The starting design was a 65-residue minibinder that lay against a patch of helices, loops and strand on its target, a bacterial leucine-binding protein domain-containing protein. All complexes described here were modelled, and the binding outcomes are predictions drawn from those models rather than measurements.

Target sequence: MKHRGWILPAIFSLIILFGASAQAQAPKEFKIGAILAMTGAGAWYGQVMSGGFLTAMDEINGKGGIDGIKFKAVVEDHQSGSGAAAISGFNKLVNVDKVPFSFTSFTAPTLSIVPVANEKHVLLLNGGAVGPKLVKASPYLFNNRMLAVMHGVGLIHRAKERGFTKMAALYWNDDAGIGTHKYVEPRWKAMGGTIVAAEAHPLGATDYKPYLSKIMAANPDFLALWQWSKDWGIAVKQAREMGFTKPIMGIEFTPDAAKLAGATADGYEAITDYFDPKGTDPWTQRFVANYKAKYKKEPEFYAANYYEGVYILAELIKKAKAKGGNWWNGKALRDALVEIKKFPSVYGGHIVFNPEDGTCRKKTALFVVKGGDRVFQKYMEIK

Starting binder: EFLEDDMDPEDAIEFIKGQFQQYKKFGVRITKKSAKKILKSFHEQNPDISDKSMKKLKKKVLKDF

Computed backbone of the complex, before any changes:
Amino acid sequence: MKHRGWILPAIFSLIILFGASAQAQAPKEFKIGAILAMTGAGAWYGQVMSGGFLTAMDEINGKGGIDGIKFKAVVEDHQSGSGAAAISGFNKLVNVDKVPFSFTSFTAPTLSIVPVANEKHVLLLNGGAVGPKLVKASPYLFNNRMLAVMHGVGLIHRAKERGFTKMAALYWNDDAGIGTHKYVEPRWKAMGGTIVAAEAHPLGATDYKPYLSKIMAANPDFLALWQWSKDWGIAVKQAREMGFTKPIMGIEFTPDAAKLAGATADGYEAITDYFDPKGTDPWTQRFVANYKAKYKKEPEFYAANYYEGVYILAELIKKAKAKGGNWWNGKALRDALVEIKKFPSVYGGHIVFNPEDGTCRKKTALFVVKGGDRVFQKYMEIK
Amino acid sequence: EFLEDDMDPEDAIEFIKGQFQQYKKFGVRITKKSAKKILKSFHEQNPDISDKSMKKLKKKVLKDF
């Protein structure tokens, strides 16, 4: 009896000293990195995106954090697309702030920081950029924005739904347009479709008639547009003026392009991700209310993506803690994401990641243009 | 990639005020120099905001840096 009591206090004191040393390395806060456009032509995106994740941080921290772990944010400016500024800012996040996780935005800044994130095991989440070069760019890059290639997948599902088999495509002669077409082509063929014409055009082109002439001669069932900005409106207008009567479908709607096209845009179908700030999901409405309380406007999908990114991160931290407490380690967070794959979405329903290529799927909508406005038709199922 | 919302000057001012309140609340590393650059870019993107209104906004925001 004497030997058990005396040994237990001494052993307990020694165990406490080793345990305290190990616990002193665990951070009491989680620093969320972010590489955003804070200055330059795109700076409004950085304000909206950070408004989204700060709203989520306010909600989570206001409820006591993740088991008492509070979120903080460290934002670096890529000056609306400077790769050099992105690299400089991200090196600070990695080497000074030692963040295990960072939001990123814009395609070129994101691609510029991928090598460092991969080397240093920093999990990146892109809620904004759509460029096809982001597909499988790094094991540490995940996109909670649907990329342009996934909008293209949505479009061919709609085309199949309409009974179409002969696609013509008109697209930007750059990485975005070519990359989207290249991703879509084998998938359309696997659905039993054919591509009867495929025309790449220069950015800034104002005359599409040479390309549309070839497309019309191929007698397609429909025209797919892998275009952005005003270009889809110009293309639609010229196609209709040339007498092209078949359906035209794209992956973007912009009010300025619809205005350029005028009445010729009627019946244009747009397939894109859709956050509805008037959606009936209780989580959607809580987010909308909290965002409006801070910013006096309804959130749009960029704000929703960065808001939901924080809740995704919270689930990764919980999973990593449950597995042995490496929640401040970017590899542990990345491995948790790959294991979970499917999360509740503030859009309603779920967001589903593909761990193979870092893409995601979430609510995608079909819109039809009527009188210059996009009119919601339905949500699309995309697999 | 485009924001579809139009925002009048008063709504834009309220938005950016709310944002700087959140930056302070969460300890977002924004220097006085960075805050000036952000507000300059903000005005460039919202040119209908008068110089007088921008001066008032800058005074209120930069007071805390």

The binder's first helix made much of the contact. Its F15 nestled among target W44, Q47, V48, Y291, Y295 and K297, while Q19 hydrogen-bonded to target Q47, S50 and Y295. Further along, Y23 lay against target M38 and L54, F26 covered target L54, M57 and D58, and K25 formed a salt bridge with that aspartate. In the following loop, V28 rested on target A73 and V75. The second helix set I38, S41 and Q45 against the target's loop from M38 to A41, and the N-terminal tail reached target W44 and Y45.

Each mutant was compared with its parent, the best design up to that point.

The mutant Y23R, I38M was predicted to weaken binding greatly. Binder Y23 had leaned on target M38 and L54 and hydrogen-bonded to Q47 and S50, whereas arginine kept only the bond to S50. Methionine at binder position 38 still touched target M38. The likelier cost was trading a flat ring for a flexible, charged chain beside hydrophobic residues.

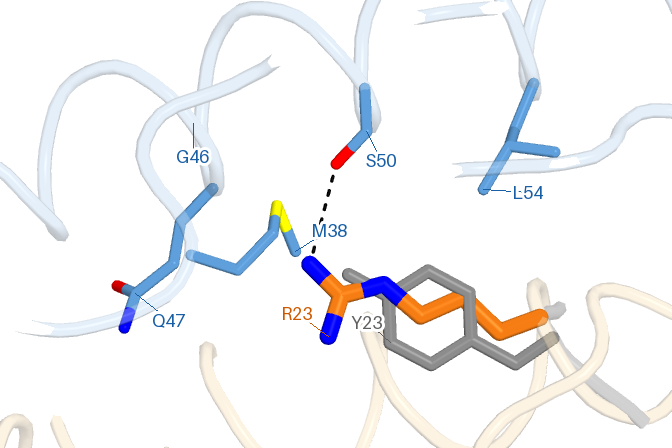
Y23R beside target M38, Q47, S50 and L54, with the old side chain in gray, the new one in orange and target residues in blue. These views use one predicted model apiece and draw its polar contacts as dashes; some don't hold up in repeat predictions, and the text doesn't count them.

With F2L, Q19M, Q22L and Q45E, predicted affinity fell sharply, and the binder could not be placed reliably. Methionine could not reproduce the hydrogen bonds from binder Q19 to target Q47, S50 and Y295. That was a plausible loss, but Q22 had also touched target L54 and K294, and Q45 had bonded to the backbone of target A41.

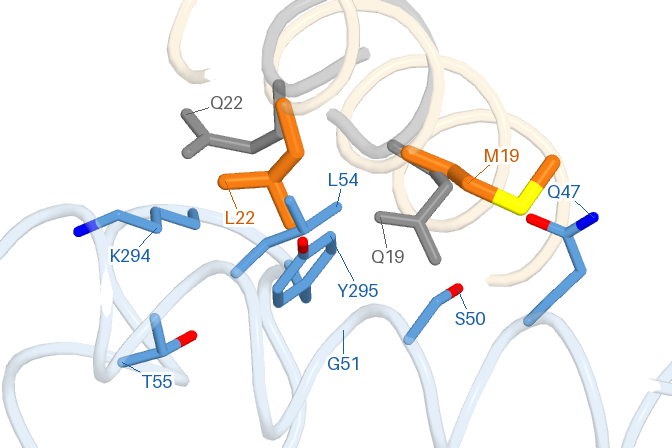
Q19M and Q22L laid onto the parent's pose, near target Q47, S50, L54, K294 and Y295.

Pairing F15L with Q45R also brought a large fall in predicted affinity, with no dependable model of the complex. Leucine is hydrophobic but smaller than phenylalanine, and may have underfilled the site by target V48, Y291 and Y295. Arginine meanwhile put a long, charged chain where binder Q45 had met the target's backbone.

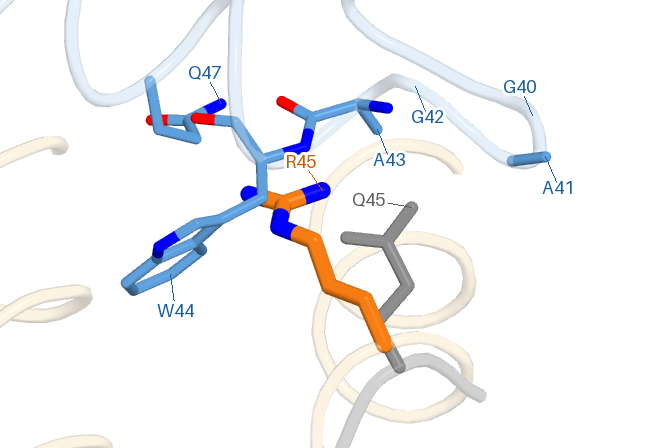
Q45R overlaid on the parent's pose, beside target G40, A41 and W44.

Q22S with R29E was predicted to weaken binding substantially. Serine kept the contact with target L54 and made hydrogen bonds to K294 and Y295. Binder R29 had formed salt bridges with target E76 and D97, whereas glutamate paired with target K92 but sat close to the like-charged D97. Repulsion may have outweighed the new bonds, and binder Q45 also lost its hold on target A41.

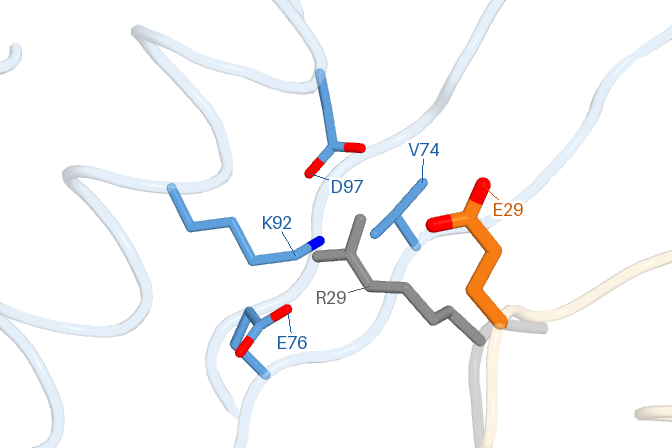
R29E among target E76, K92 and D97.

Predicted affinity dropped steeply for E1M, R29E, S41T and Q45N, and the binder's position became uncertain. The charge reversal again removed the partner of target E76 and D97. The other mutations altered binder residues that had hydrogen-bonded to the target: E1 to Y45 and Y302, S41 to G40, and Q45 to A41. Their separate effects could not be distinguished.

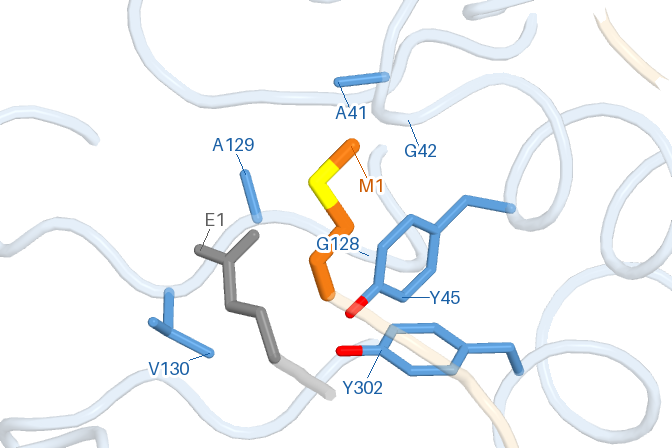
E1M placed on the parent's pose, near target Y45, V130 and Y302.

The combination F2S, F15K, Y23T and Q45V was predicted to weaken binding severely and gave no trustworthy arrangement. Both central rings of the first helix were gone. Lysine brought a charge to the largely hydrophobic site by target V48 and Y291, and threonine was probably too short to span target M38 and L54.

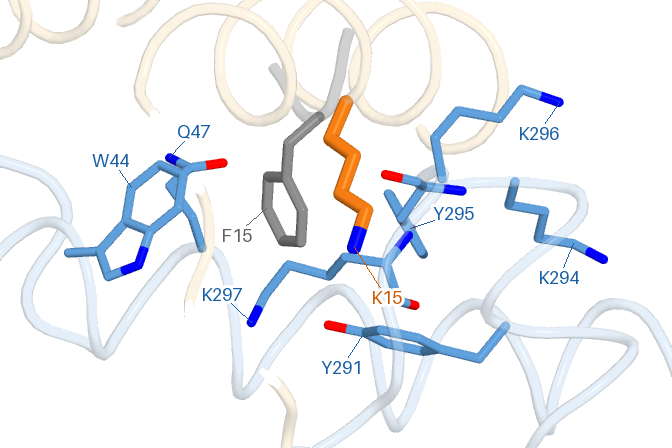
F15K superimposed on the parent's pose, near target W44, Y291, Y295 and K297.

For I16L, Q22N, I38L and S41N, predicted affinity fell, and the binder adopted a different pose. Binder positions 16, 38 and 41, formerly against target Q47, M38 and T39 respectively, no longer made consistent contact. N22 touched target M38, where Q22 had touched L54 and K294. Chemically modest substitutions had together rearranged the interface.

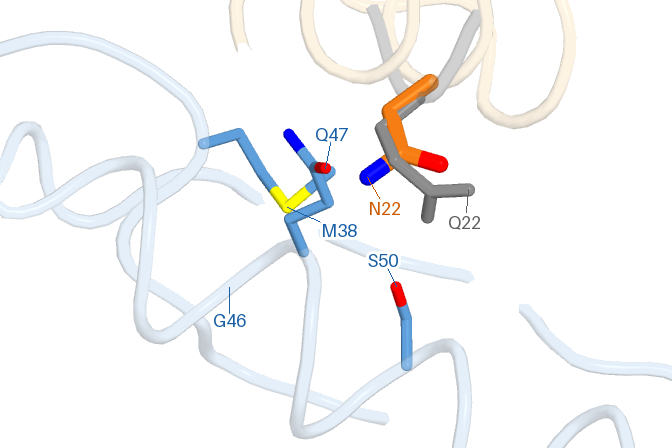
Q22N near target M38, Q47 and S50, with the old binder laid onto the new pose.

K25A with V28I was predicted to weaken binding markedly, leaving the placement unresolved. Alanine could not form the binder's salt bridge to target D58, while isoleucine added a methyl group where valine had met target A73 and V75. Losing the charge pair was the more obvious explanation, although it was not tested alone.

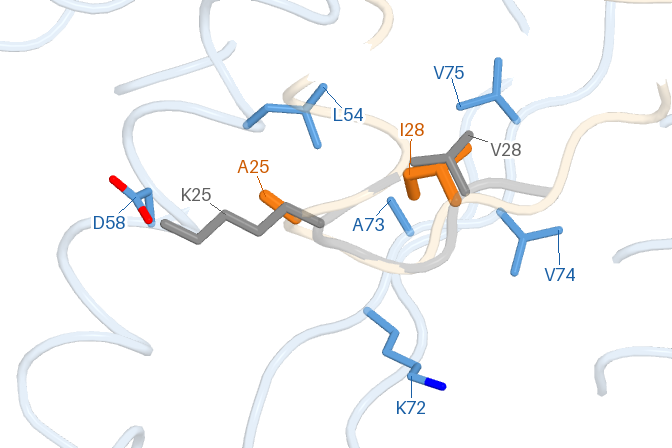
V28I and K25A laid onto the parent's pose, near target L54, D58, A73 and V75.

The mutant F26N, Q45N was predicted to strengthen binding. Binder N26 retained the contact with target L54 but gave up M57 and D58, and binder K25 now lay against D58. N45 hydrogen-bonded to the backbone of target G40 and rested on A41, so the shorter amide may have suited this loop. Elsewhere, binder Y23 lost its bond to target S50, and V28 eased away from target A73. The contacts did not clearly explain the gain, and Q45N had already appeared in a much poorer mutant. This design became the parent.

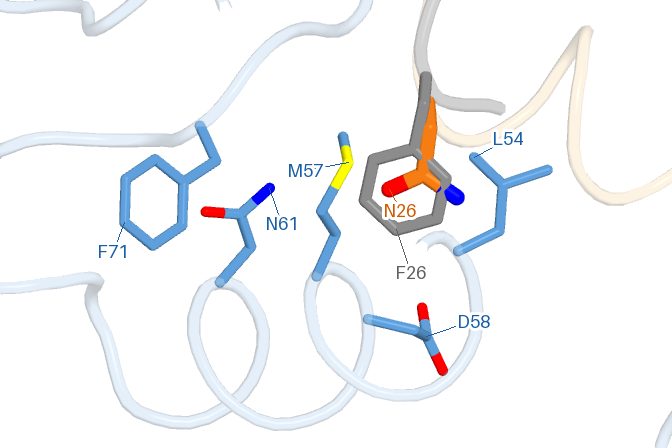
F26N beside target L54, M57 and D58.

Adding M7Y, G18A, Y23F and V28I raised predicted affinity. In the parent, binder Y23 had firm contact only with target L54, but phenylalanine, lacking the hydroxyl, settled against M38, S50 and L54. Binder G18 and V28 had only grazed the target, whereas A18 reached target Y295 and I28 pressed against L54, A73 and V75. Closer hydrophobic packing probably outweighed the losses, which included the contacts of binder M7 with target W44 and K297, and the salt bridge from binder D5 to K297. V28I was thus acceptable here, with K25 present. All four mutations were carried into the new parent.

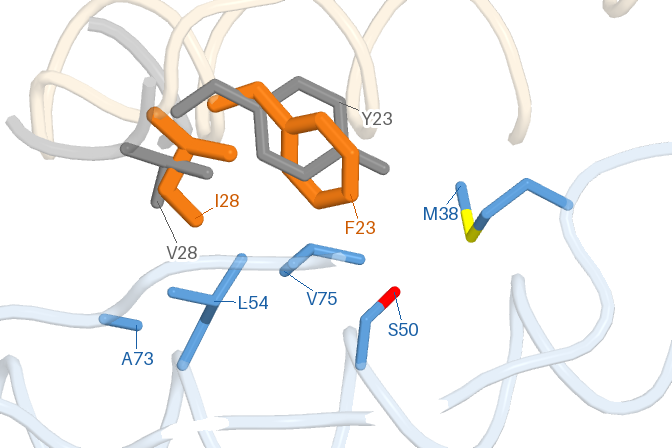
Y23F and V28I against target M38, S50, L54, A73 and V75.

Q19L with N45F was predicted to weaken binding, so the parent stayed. Leucine touched target Q47, S50 and Y295 but lost the hydrogen bond to S50. Phenylalanine lay on target G40 and A41 without bonding to the backbone. Binder I28 also slipped off target V75, though R29 gained a salt bridge to target D97. Greasy contact was apparently a poor substitute for a matched polar group.

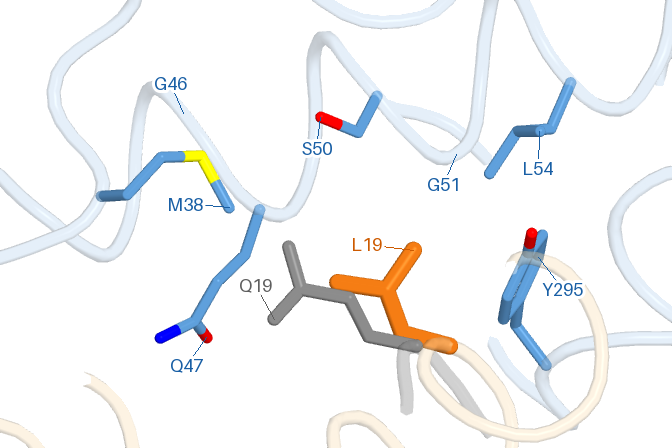
Q19L near target Q47, S50 and Y295.

Predicted affinity fell a long way with E1T, Q19E, F23E and F42I, and no convincing complex emerged. Binder positions 1 and 42 had contributed little direct contact, so suspicion rested on the glutamates. One charged the partner of target S50, and the other replaced the ring against target M38 and L54. Partly burying carboxylates a helical turn apart would be costly.

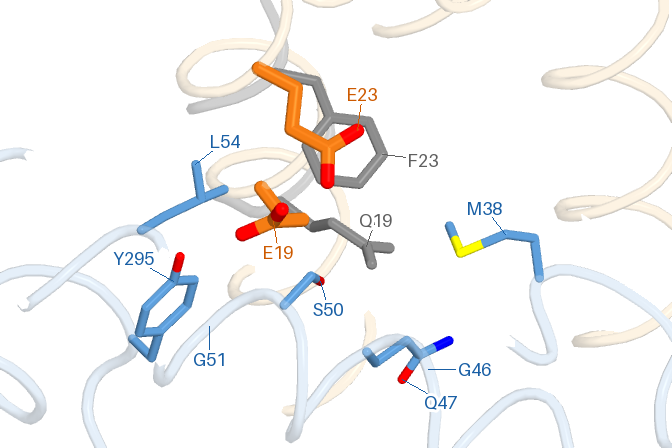
Q19E and F23E overlaid on the parent's pose, near target M38, Q47, S50 and L54.

The mutations F23M and I38V lowered predicted affinity. Valine still met target M38, but methionine at binder position 23 merely brushed target L54 and lost M38 and S50. Hydrophobicity alone seemed insufficient there, and a broad, rigid ring probably bridged those residues better.

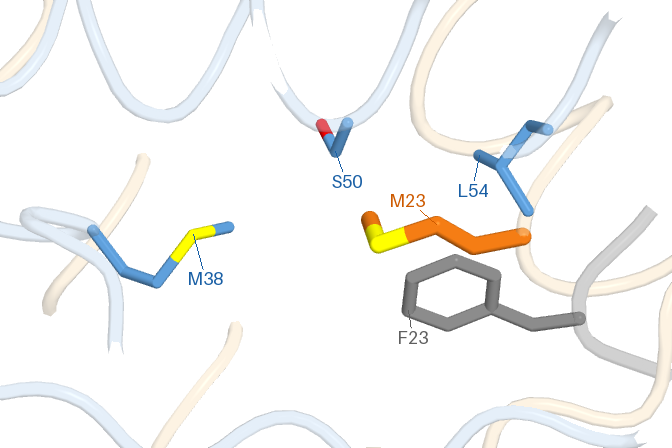
F23M beside target M38, S50 and L54.

F2W, F15S, K37N and N45I together were predicted to weaken binding greatly, and the binder found no reliable seat. Binder F2 and K37 had been peripheral. Serine, however, was too small to replace the ring against target Q47, V48, Y291 and Y295, and isoleucine had no amide to offer the backbone of target G40. Either loss could have mattered.

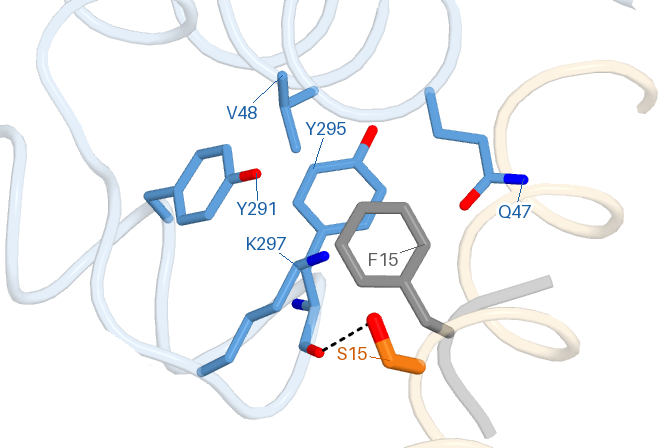
F15S among target Q47, V48, Y291 and Y295.

With E4Q, D5W, S41N and F42L, predicted affinity fell sharply. Binder Q4 stayed clear of the target, W5 gained contact with target W44 and V48, and L42 reached W44. N41 preserved the bond to target G40, and the tail bonded to target Y45 again. Binder F23 drew away from target S50, and N45 from target A41, but the contacts did not account for so large a fall.

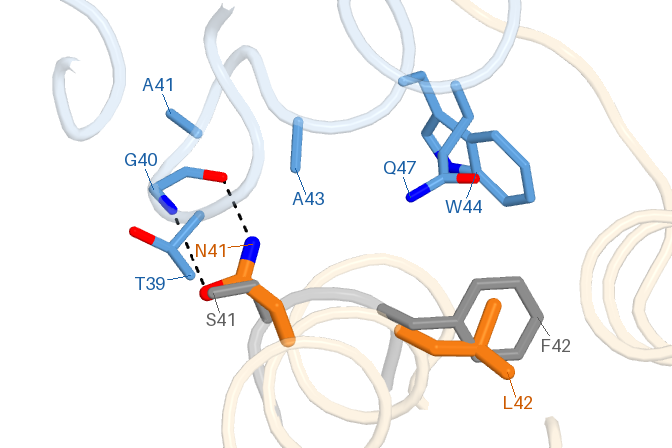
S41N and F42L near target T39, G40, W44 and Q47.

The pair I28L, I38H was predicted to weaken binding considerably. Leucine kept target A73 and V75 but lost L54, suggesting that the position of the branch mattered. Histidine still touched target M38 and added a hydrogen bond to its backbone, yet a polar ring may have suited that methionine less well than isoleucine had.

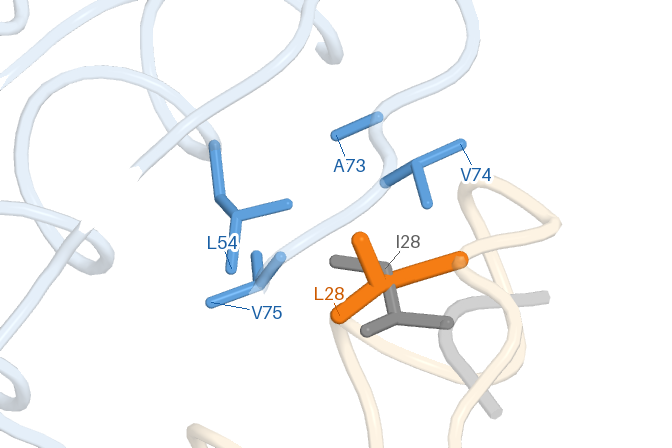
I28L beside target L54, A73 and V75.

The best design overall carried M7Y, G18A, Y23F, F26N, V28I and Q45N. Its modelled interface was confident, and its predicted affinity was far above that of the start.

Final binder: EFLEDDYDPEDAIEFIKAQFQQFKKNGIRITKKSAKKILKSFHENNPDISDKSMKKLKKKVLKDF

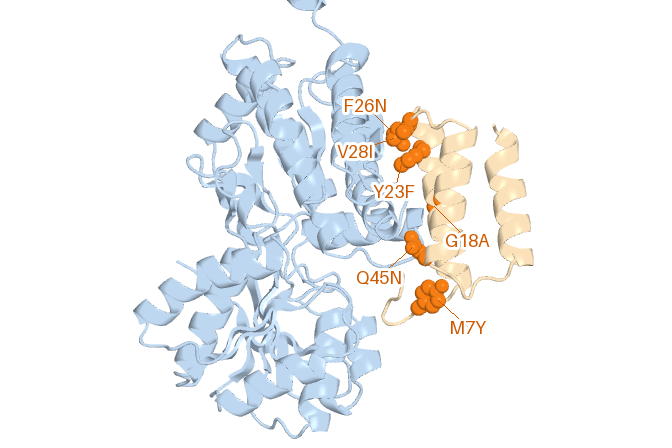
The final complex, with the target in pale blue, the binder in pale orange and side chains that differ from the start as orange spheres.

Mutations always came in groups, so the preferences at single positions remained inferences. The predictions favored phenylalanine at binder position 15, against target V48, Y291 and Y295, and at position 23, across target M38, S50 and L54. Every mutant that gave up an aromatic ring at either site fared worse. Around these rings, the favored design had alanine at 18 against target Y295, and isoleucines at 28 and 38 against the target's L54, A73 and V75 patch and its M38, respectively.

The favored polar residues were glutamine at binder position 19 for target S50, lysine at 25 for target D58, and serine at 41 and asparagine at 45 for the backbone of target G40. Position 26 did not need a large ring, and tail contacts appeared dispensable. The predictions argued against charges at 15, 19 or 23, an acid at 29 near target D97, and replacing the amides at 19 or 45 with hydrophobic side chains.